# Mutating a minibinder against a Helicobacter DUF306 protein

A phenylalanine on one of the target's strands is the only aromatic residue in this binding site, which continues into a neighboring loop. The target is a DUF306 domain-containing protein from Helicobacter, and the binder has 82 residues. Every structure and every gain, loss or tie described here is a computational estimate, not a measurement.

Target sequence: MKKTLGVCALALAFVACGDDSAKLYNTWNLVSLSDGGNPIDTSHSDRRVSITIDKDKFNGYSGCNSFFGSYKTNGDQFQSANSGMTRMLCEPKSMEIEESLIKLFSDNSVHFVLQEGKLVFEKDGENGGVKAIFEAQSK

Starting binder: SLFFLEFPENMTVEEAIEFLENAKDALKDEVDVESIDEAIKFLKNSDEDEKYVNIKGAIYKFEKDENGNVDKEFVGDADEQQ

Folding the sequences together gives this model.
């Protein structure tokens, strides 16, 4: 009468599929950005590049413009929809940040990972696509 | 230095309302949200065919078509009209 497995396997499956969406609800500051394997310097921005994520919606600052939209999650995918942004001209270095960052959040589906106060977004593409690493603002 | 709000293409009325609500929340410290509210009110309940709104000097025309879609058009800058 030895029972060995089913409960542990089921518990692990539910933990692996656990709801991470509440951990998204924060303001996140950009700490690194790359596009096509090329790192993009984010240290020259006077205002922190950021995204604030709430339930079902987001808004942020791209280094020049405000951007916003709705989203849903599907597993480890962050799926933006109905997005918009302001369109002002700024310094070329700020526009470089914006051009790459908005590829993640303009009606796209991107991979995300939450790990130890960091939020990573990744969109596949040539030479690794776009990768952005954010850090939680309050900590 | 001209302000411009970029809109998605081919929105339904519901999508346009959601977009404008999100824009209002995101831009409340940058623009006069009353103009955005006027556009939302037009989309929700309008006996008019069109509505003009001024969002930080950029003038937009909103229309609803017969299929329940929203047509928007940037019509000019208020401060460039003499």
């Amino acid at each position: 009468m030895k029972k060995t497995l089913g409960v542990c396997a089921l518990a692990l499956a539910f933990v692996a599929c656990g709801d991470d969406s509440a951990k998204l609800y924060n303001t996140w500051n950009l700490v690194s950005l790359s596009d096509g394997g090329n790192p993009i310097d984010t240290s020259h921005s006077d205002r922190r590049v950021s995204i604030t994520i709430d339930k079902d919606k987001f808004n942020g600052y791209s280094g020049c413009n405000s951007f916003f939209g709705s989203y849903k999650t599907n597993g480890d995918q962050f799926q933006s929809a109905n997005s918009g942004m302001t369109r002002m001209l700024c310094e070329p270095k700020s526009m470089e940040i914006e051009e790459s960052l908005i590829k993640l959040f303009s009606d796209n589906s991107v991979h995300f990972v939450l790990q130890e106060g960091k939020l990573v977004f990744e969109k596949d593409g040539e030479n690794g696509g776009v990768k952005a690493i954010f850090e939680a603002q309050s900590k | 230095s001209l302000f411009f709000l970029e809109f998605p293409e081919n929105m339904t009325v519901e999508e346009a309302i959601e977009f404008l609500e999100n824009a209002k929340d995101a831009l409340k410290d940058e623009v006069d949200v009353e103009s955005i509210d006027e556009a939302i009110k037009f989309l929700k309940n309008s006996d008019e065919d069109e509505k003009y709104v001024n969002i930080k000097g950029a003038i937009y025309k909103f229309e609803k078509d017969e299929n329940g879609n929203v047509d928007k058009e940037f019509v000019g800058d208020a401060d460039e009209q003499q």

The phenylalanine is F68, and the target loop runs from N82 to M88. The binder meets this surface with its N-terminal loop and first helix. All mutations are in the binder, and each candidate is made from the working design, the best so far.

## F4W and E15S

Binder F4, in the N-terminal loop, rests against target R87 and shares a backbone hydrogen bond with it. E15, in the first helix, hydrogen-bonds through its backbone to target N82.

Judged against the working design, the pair confers essentially no change in predicted binding and is not kept. W4 preserves the R87 interactions, S15 only grazes N82, and binder F3 gains contact with target M88. Small gains and losses may cancel.

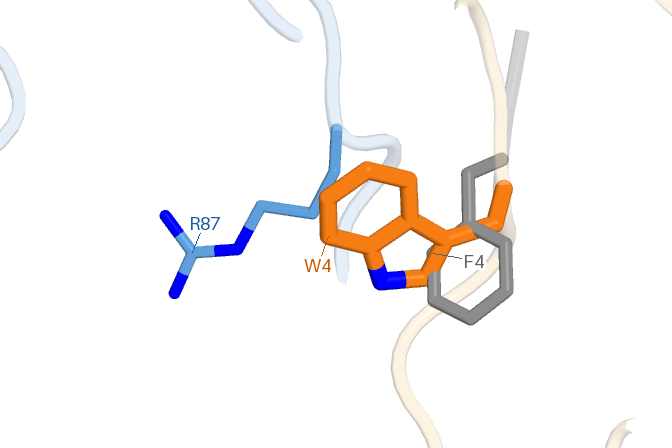
F4W beside target R87, with the old side chain gray, the new one orange and target residues blue. Each close-up shows one of several predicted models, with close polar atoms joined by dashes; the text counts only contacts that most of the models share.

## L27V

Binder L27, in the first helix, lies against target F68 and T86.

With L27V in place, the binder is expected to bind worse. Valine only brushes target S66 and T86, and binder E30 loses its hydrogen bond to S66, although binder N22 gains contact with F68. Valine is probably too short to replace leucine's packing.

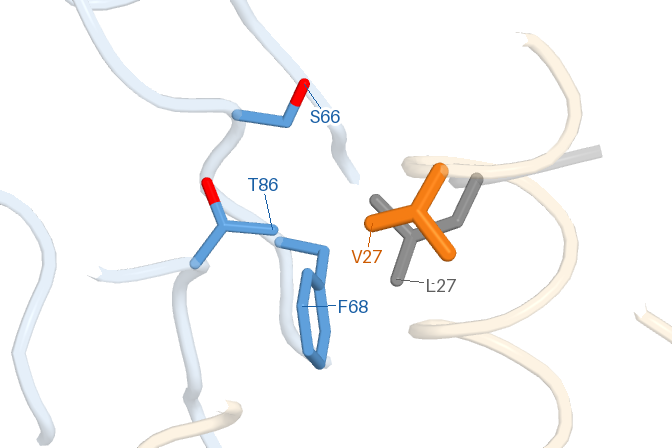
L27V with target S66, F68 and T86.

## E15P and A26M

This candidate alters E15, whose backbone bonds to target N82, and helix residue A26, which sits against target F68.

Versus the working design, it is predicted to bind far worse. No reliable bound arrangement emerges. Proline lacks a backbone hydrogen-bond donor and methionine may crowd F68, but their effects cannot be separated.

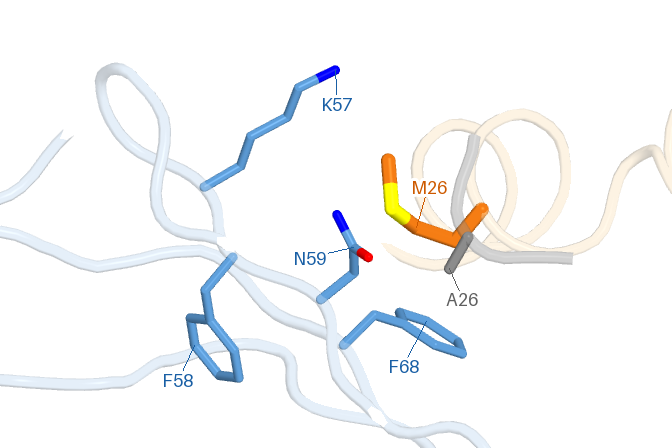
A26M with target K57, F58, N59 and F68.

## N22S

Binder N22, in the first helix, hydrogen-bonds to target S70.

Compared with the working design, N22S confers diminished predicted binding. Serine makes only marginal contact with target K57, F68 and G69. Although it can form hydrogen bonds, it seems too short to reach S70 effectively.

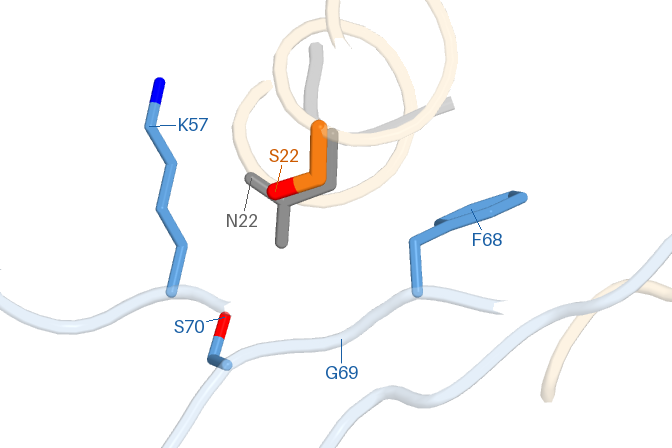
N22S with target K57, F68, G69 and S70.

## N22S and D25Y

Here the mutation of N22, the partner of target S70, is combined with one at helix residue D25, which forms a salt bridge with target K57.

With both in place, the binder is modelled as binding worse. S22 again makes only light contacts, while the uncharged Y25 gives up the salt bridge and skims target D54 and N59. Since N22S is unfavorable alone, any added cost from tyrosine is unclear.

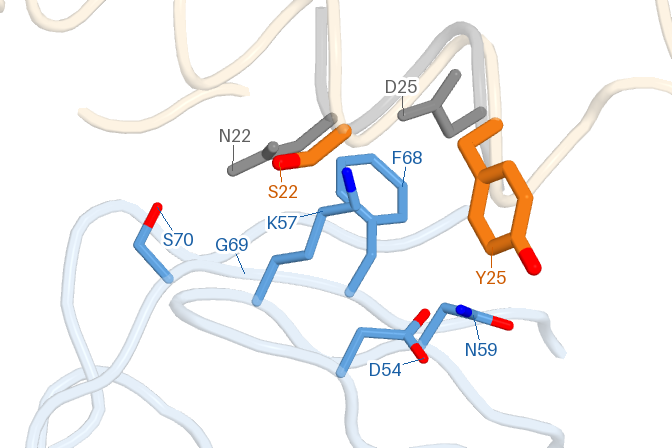
N22S and D25Y with target D54, K57, N59, F68 and S70.

## A23L

Binder A23 presents its methyl group from the first helix to target F68.

Versus the working design, A23L is predicted to bind worse. Leucine still contacts F68, but binder F19 loses its packing against target N82, and the bond from binder E30 to target S66 disappears. The extra bulk may shift the helix, disturbing contacts on either side.

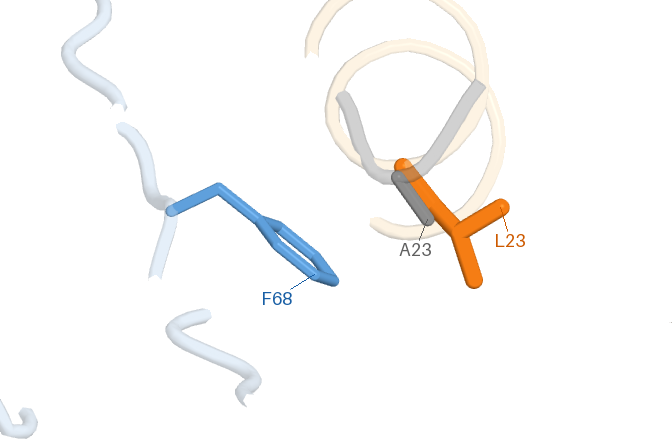
A23L with target F68.

## P8N

Binder P8, in the N-terminal loop, rests against target N82.

Judged against the working design, P8N confers weaker computed binding. Asparagine finds no lasting partner on the target, and the bond from binder E30 to target S66 is lost. Proline probably supplies both a packing surface and rigidity for the loop.

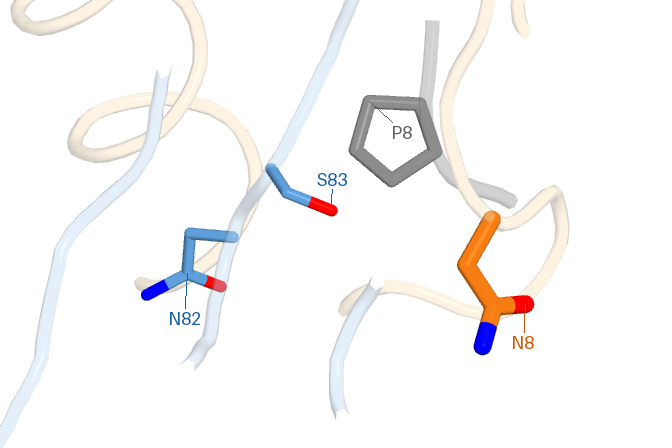
P8N with target N82 and S83.

## E18S and N22Y

Binder E18 and N22, one helical turn apart, both hydrogen-bond to target S70.

With these mutations, the binder is expected to bind worse. S18 has no persistent target contact, while Y22 spreads over target K57, F68, G69 and S70. The broader packing apparently fails to compensate for the lost hydrogen bonds, though neither mutation is isolated.

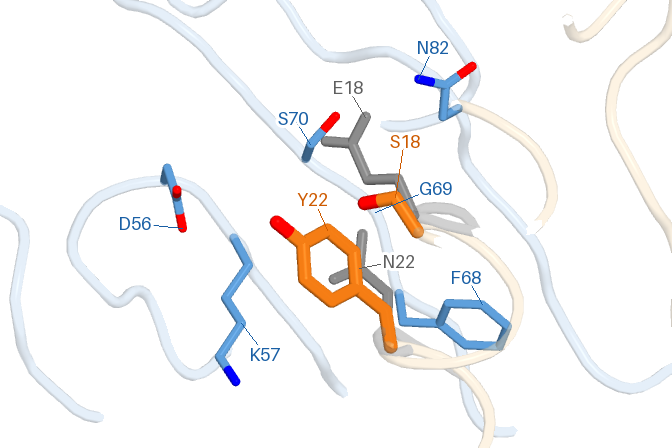
E18S and N22Y with target K57, F68, G69, S70 and N82.

## L5K and A26E

Binder L5, in the loop, and A26, in the helix, both lie against target F68.

Versus the working design, this candidate is predicted to bind far worse. The complex cannot be modelled with confidence. Burying charged groups against an aromatic ring is likely costly, and either mutation could be responsible.

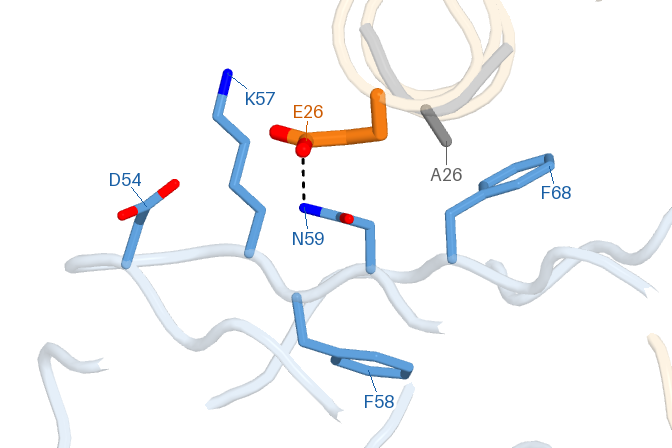
A26E with target D54, K57, F58, N59 and F68.

## E15M

Binder E15, whose backbone bonds to target N82, is mutated on its own.

Judged against the working design, E15M confers improved predicted binding and is carried forward. The backbone bond persists, and binder N22 gains contact with target F68. That contact also appears with the unfavorable L27V, so it is an incomplete explanation. An uncharged, flexible side chain may simply sit more easily here.

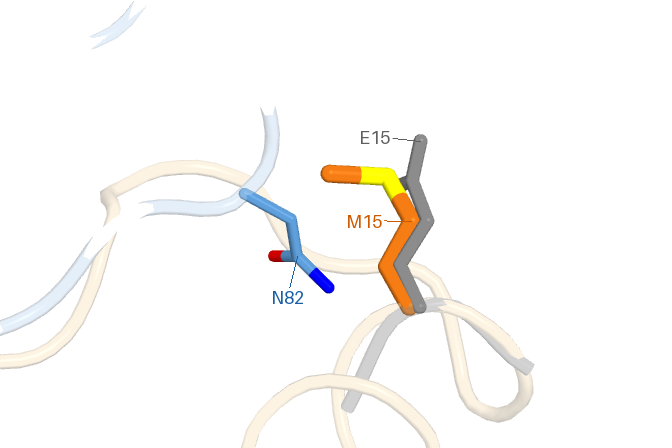
E15M with target N82.

## L5V and F19Y

Binder L5 touches target F68, while F19, in the first helix, spans target F68, N82, S83 and G84.

With both mutated, the binder is modelled as binding far worse. Y19 keeps the same partners, but V5 leaves F68 and only grazes target S106. Binder F4 loses its hold on target R87, and binder E6 loses its backbone bond to target M85. The binder loop appears displaced, though this candidate cannot show which mutation moves it.

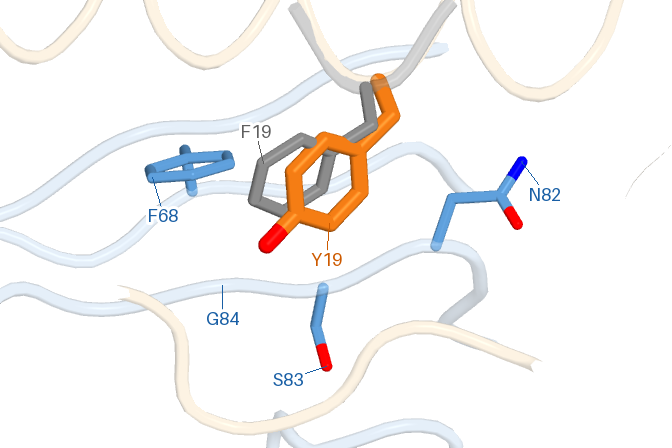
F19Y with target F68, N82, S83 and G84.

## L2F and L27F

Binder L2, in the loop, lightly touches target R87 and M88, and L27 lies against target F68 and T86.

Versus the working design, the pair is predicted to bind far worse. No dependable bound structure results. If position 27 is responsible, the earlier valine result suggests a space suited to leucine's size and shape, but L2F may also contribute.

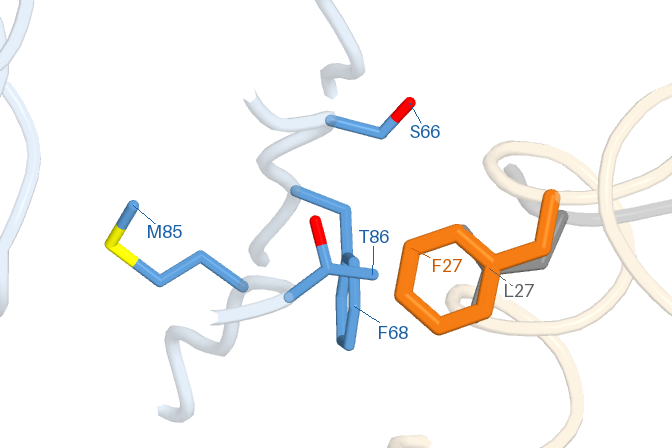
L27F with target S66, F68, M85 and T86.

## F19Y

Binder F19, which covers target F68 and N82 through G84, now gains a hydroxyl without any accompanying mutation.

Judged against the working design, F19Y confers greatly diminished predicted binding. The ring keeps its partners, but binder P8 loses contact with target N82, and binder E30 gains a salt bridge with target R47. The hydroxyl may be poorly accommodated in this close-packed region. F19Y could therefore account for the earlier loss with L5V.

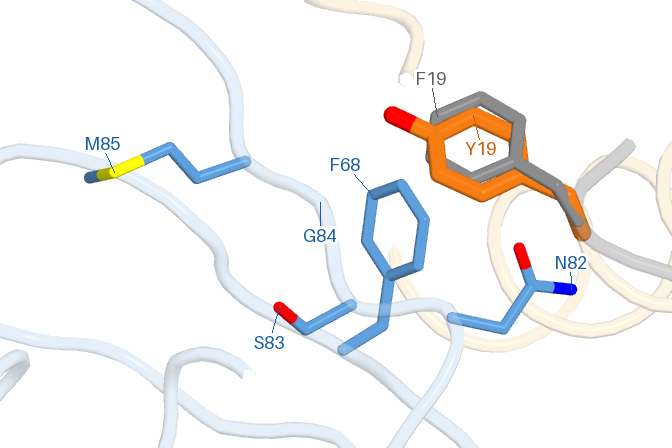
F19Y with target F68, N82, S83, G84 and M85.

## F4D and E6T

Binder F4 and E6 both lie against target R87, and E6 forms a salt bridge with it. Their backbones hydrogen-bond to those of target R87 and M85, respectively.

With F4D and E6T in place, the binder is expected to bind better, and this candidate becomes the working design. Both backbone bonds survive, although the aromatic packing and salt bridge are gone. T6 still contacts R87 and adds a hydrogen bond to the M85 backbone, while binder L5 gains contact with M85. Threonine may stabilize the extended loop and aspartate may suit the nearby positive charge, but neither can be credited alone.

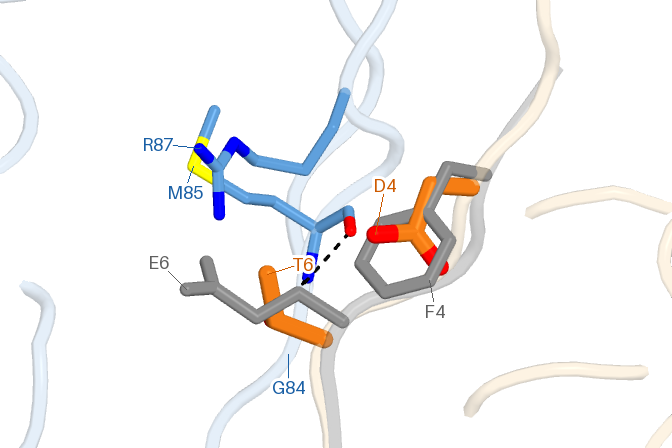
F4D and E6T with target G84, M85 and R87.

## F3Y

Binder F3, in the loop, rests against target T86.

Versus the working design, F3Y is predicted to bind far worse. Tyrosine only brushes target T86 and R87, and binder L5 loses contact with target F68. The added hydroxyl probably prevents the ring from seating, which would unsettle the adjoining loop.

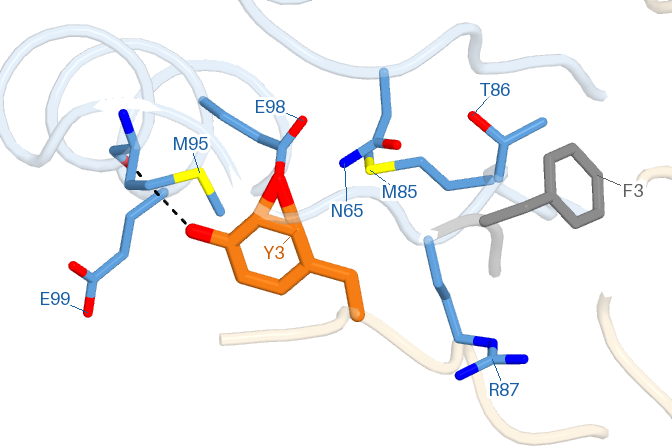
F3Y, with the old binder laid onto the new pose, among target residues including M85, T86 and R87.

## M15F

Binder M15 holds the backbone hydrogen bond to target N82.

Judged against the working design, M15F confers greatly diminished computed binding. The bond remains, so the contacts do not explain the loss. Hydrophobicity alone is evidently insufficient, and a rigid ring may fit less well than methionine.

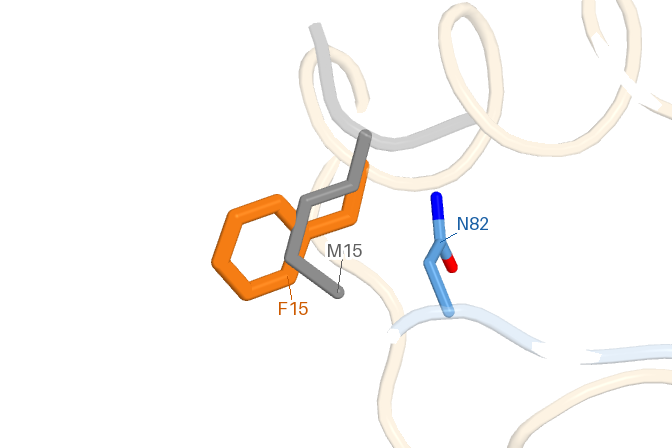
M15F with target N82.

## The final design

The best design carries E15M, F4D and E6T. It is predicted to bind far better than the starting binder, with a confidently modelled interface.

Final binder: SLFDLTFPENMTVEMAIEFLENAKDALKDEVDVESIDEAIKFLKNSDEDEKYVNIKGAIYKFEKDENGNVDKEFVGDADEQQ

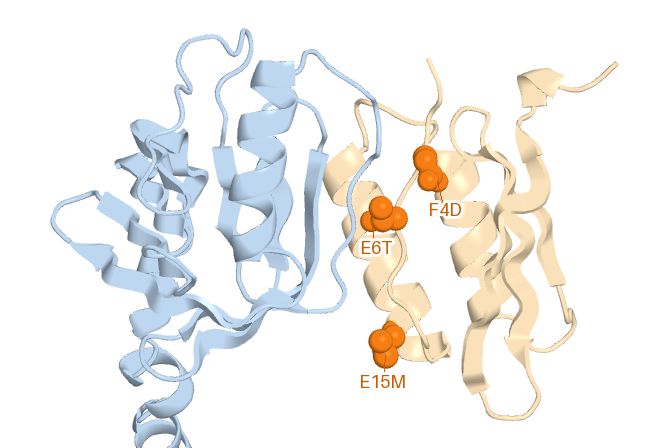
The final complex, with the target pale blue, the binder pale orange and the side chains that differ from the start as orange spheres.

## What the target wants

The predictions favor a closely fitted nonpolar surface around target F68, formed by binder L5, F19, A23, A26 and L27. Position 19 prefers phenylalanine to tyrosine, 23 alanine to leucine, and 27 leucine to valine. Charge at 5 and bulk or charge at 26 look risky, though these appear only in paired mutations.

Along the target loop, the predictions favor backbone pairing from binder positions 4 and 6 to target R87 and M85, with aspartate and threonine the best combination tried. They also favor F3 against target T86, and P8 and a flexible, uncharged M15 at target N82.

At the polar rim, the preferred design retains hydrogen bonds from binder E18 and N22 to target S70 and from binder E30 to target S66, plus the salt bridge from binder D25 to target K57. The clearest mutations to avoid, on these predictions, are tyrosine at 3 or 19 and phenylalanine at 15.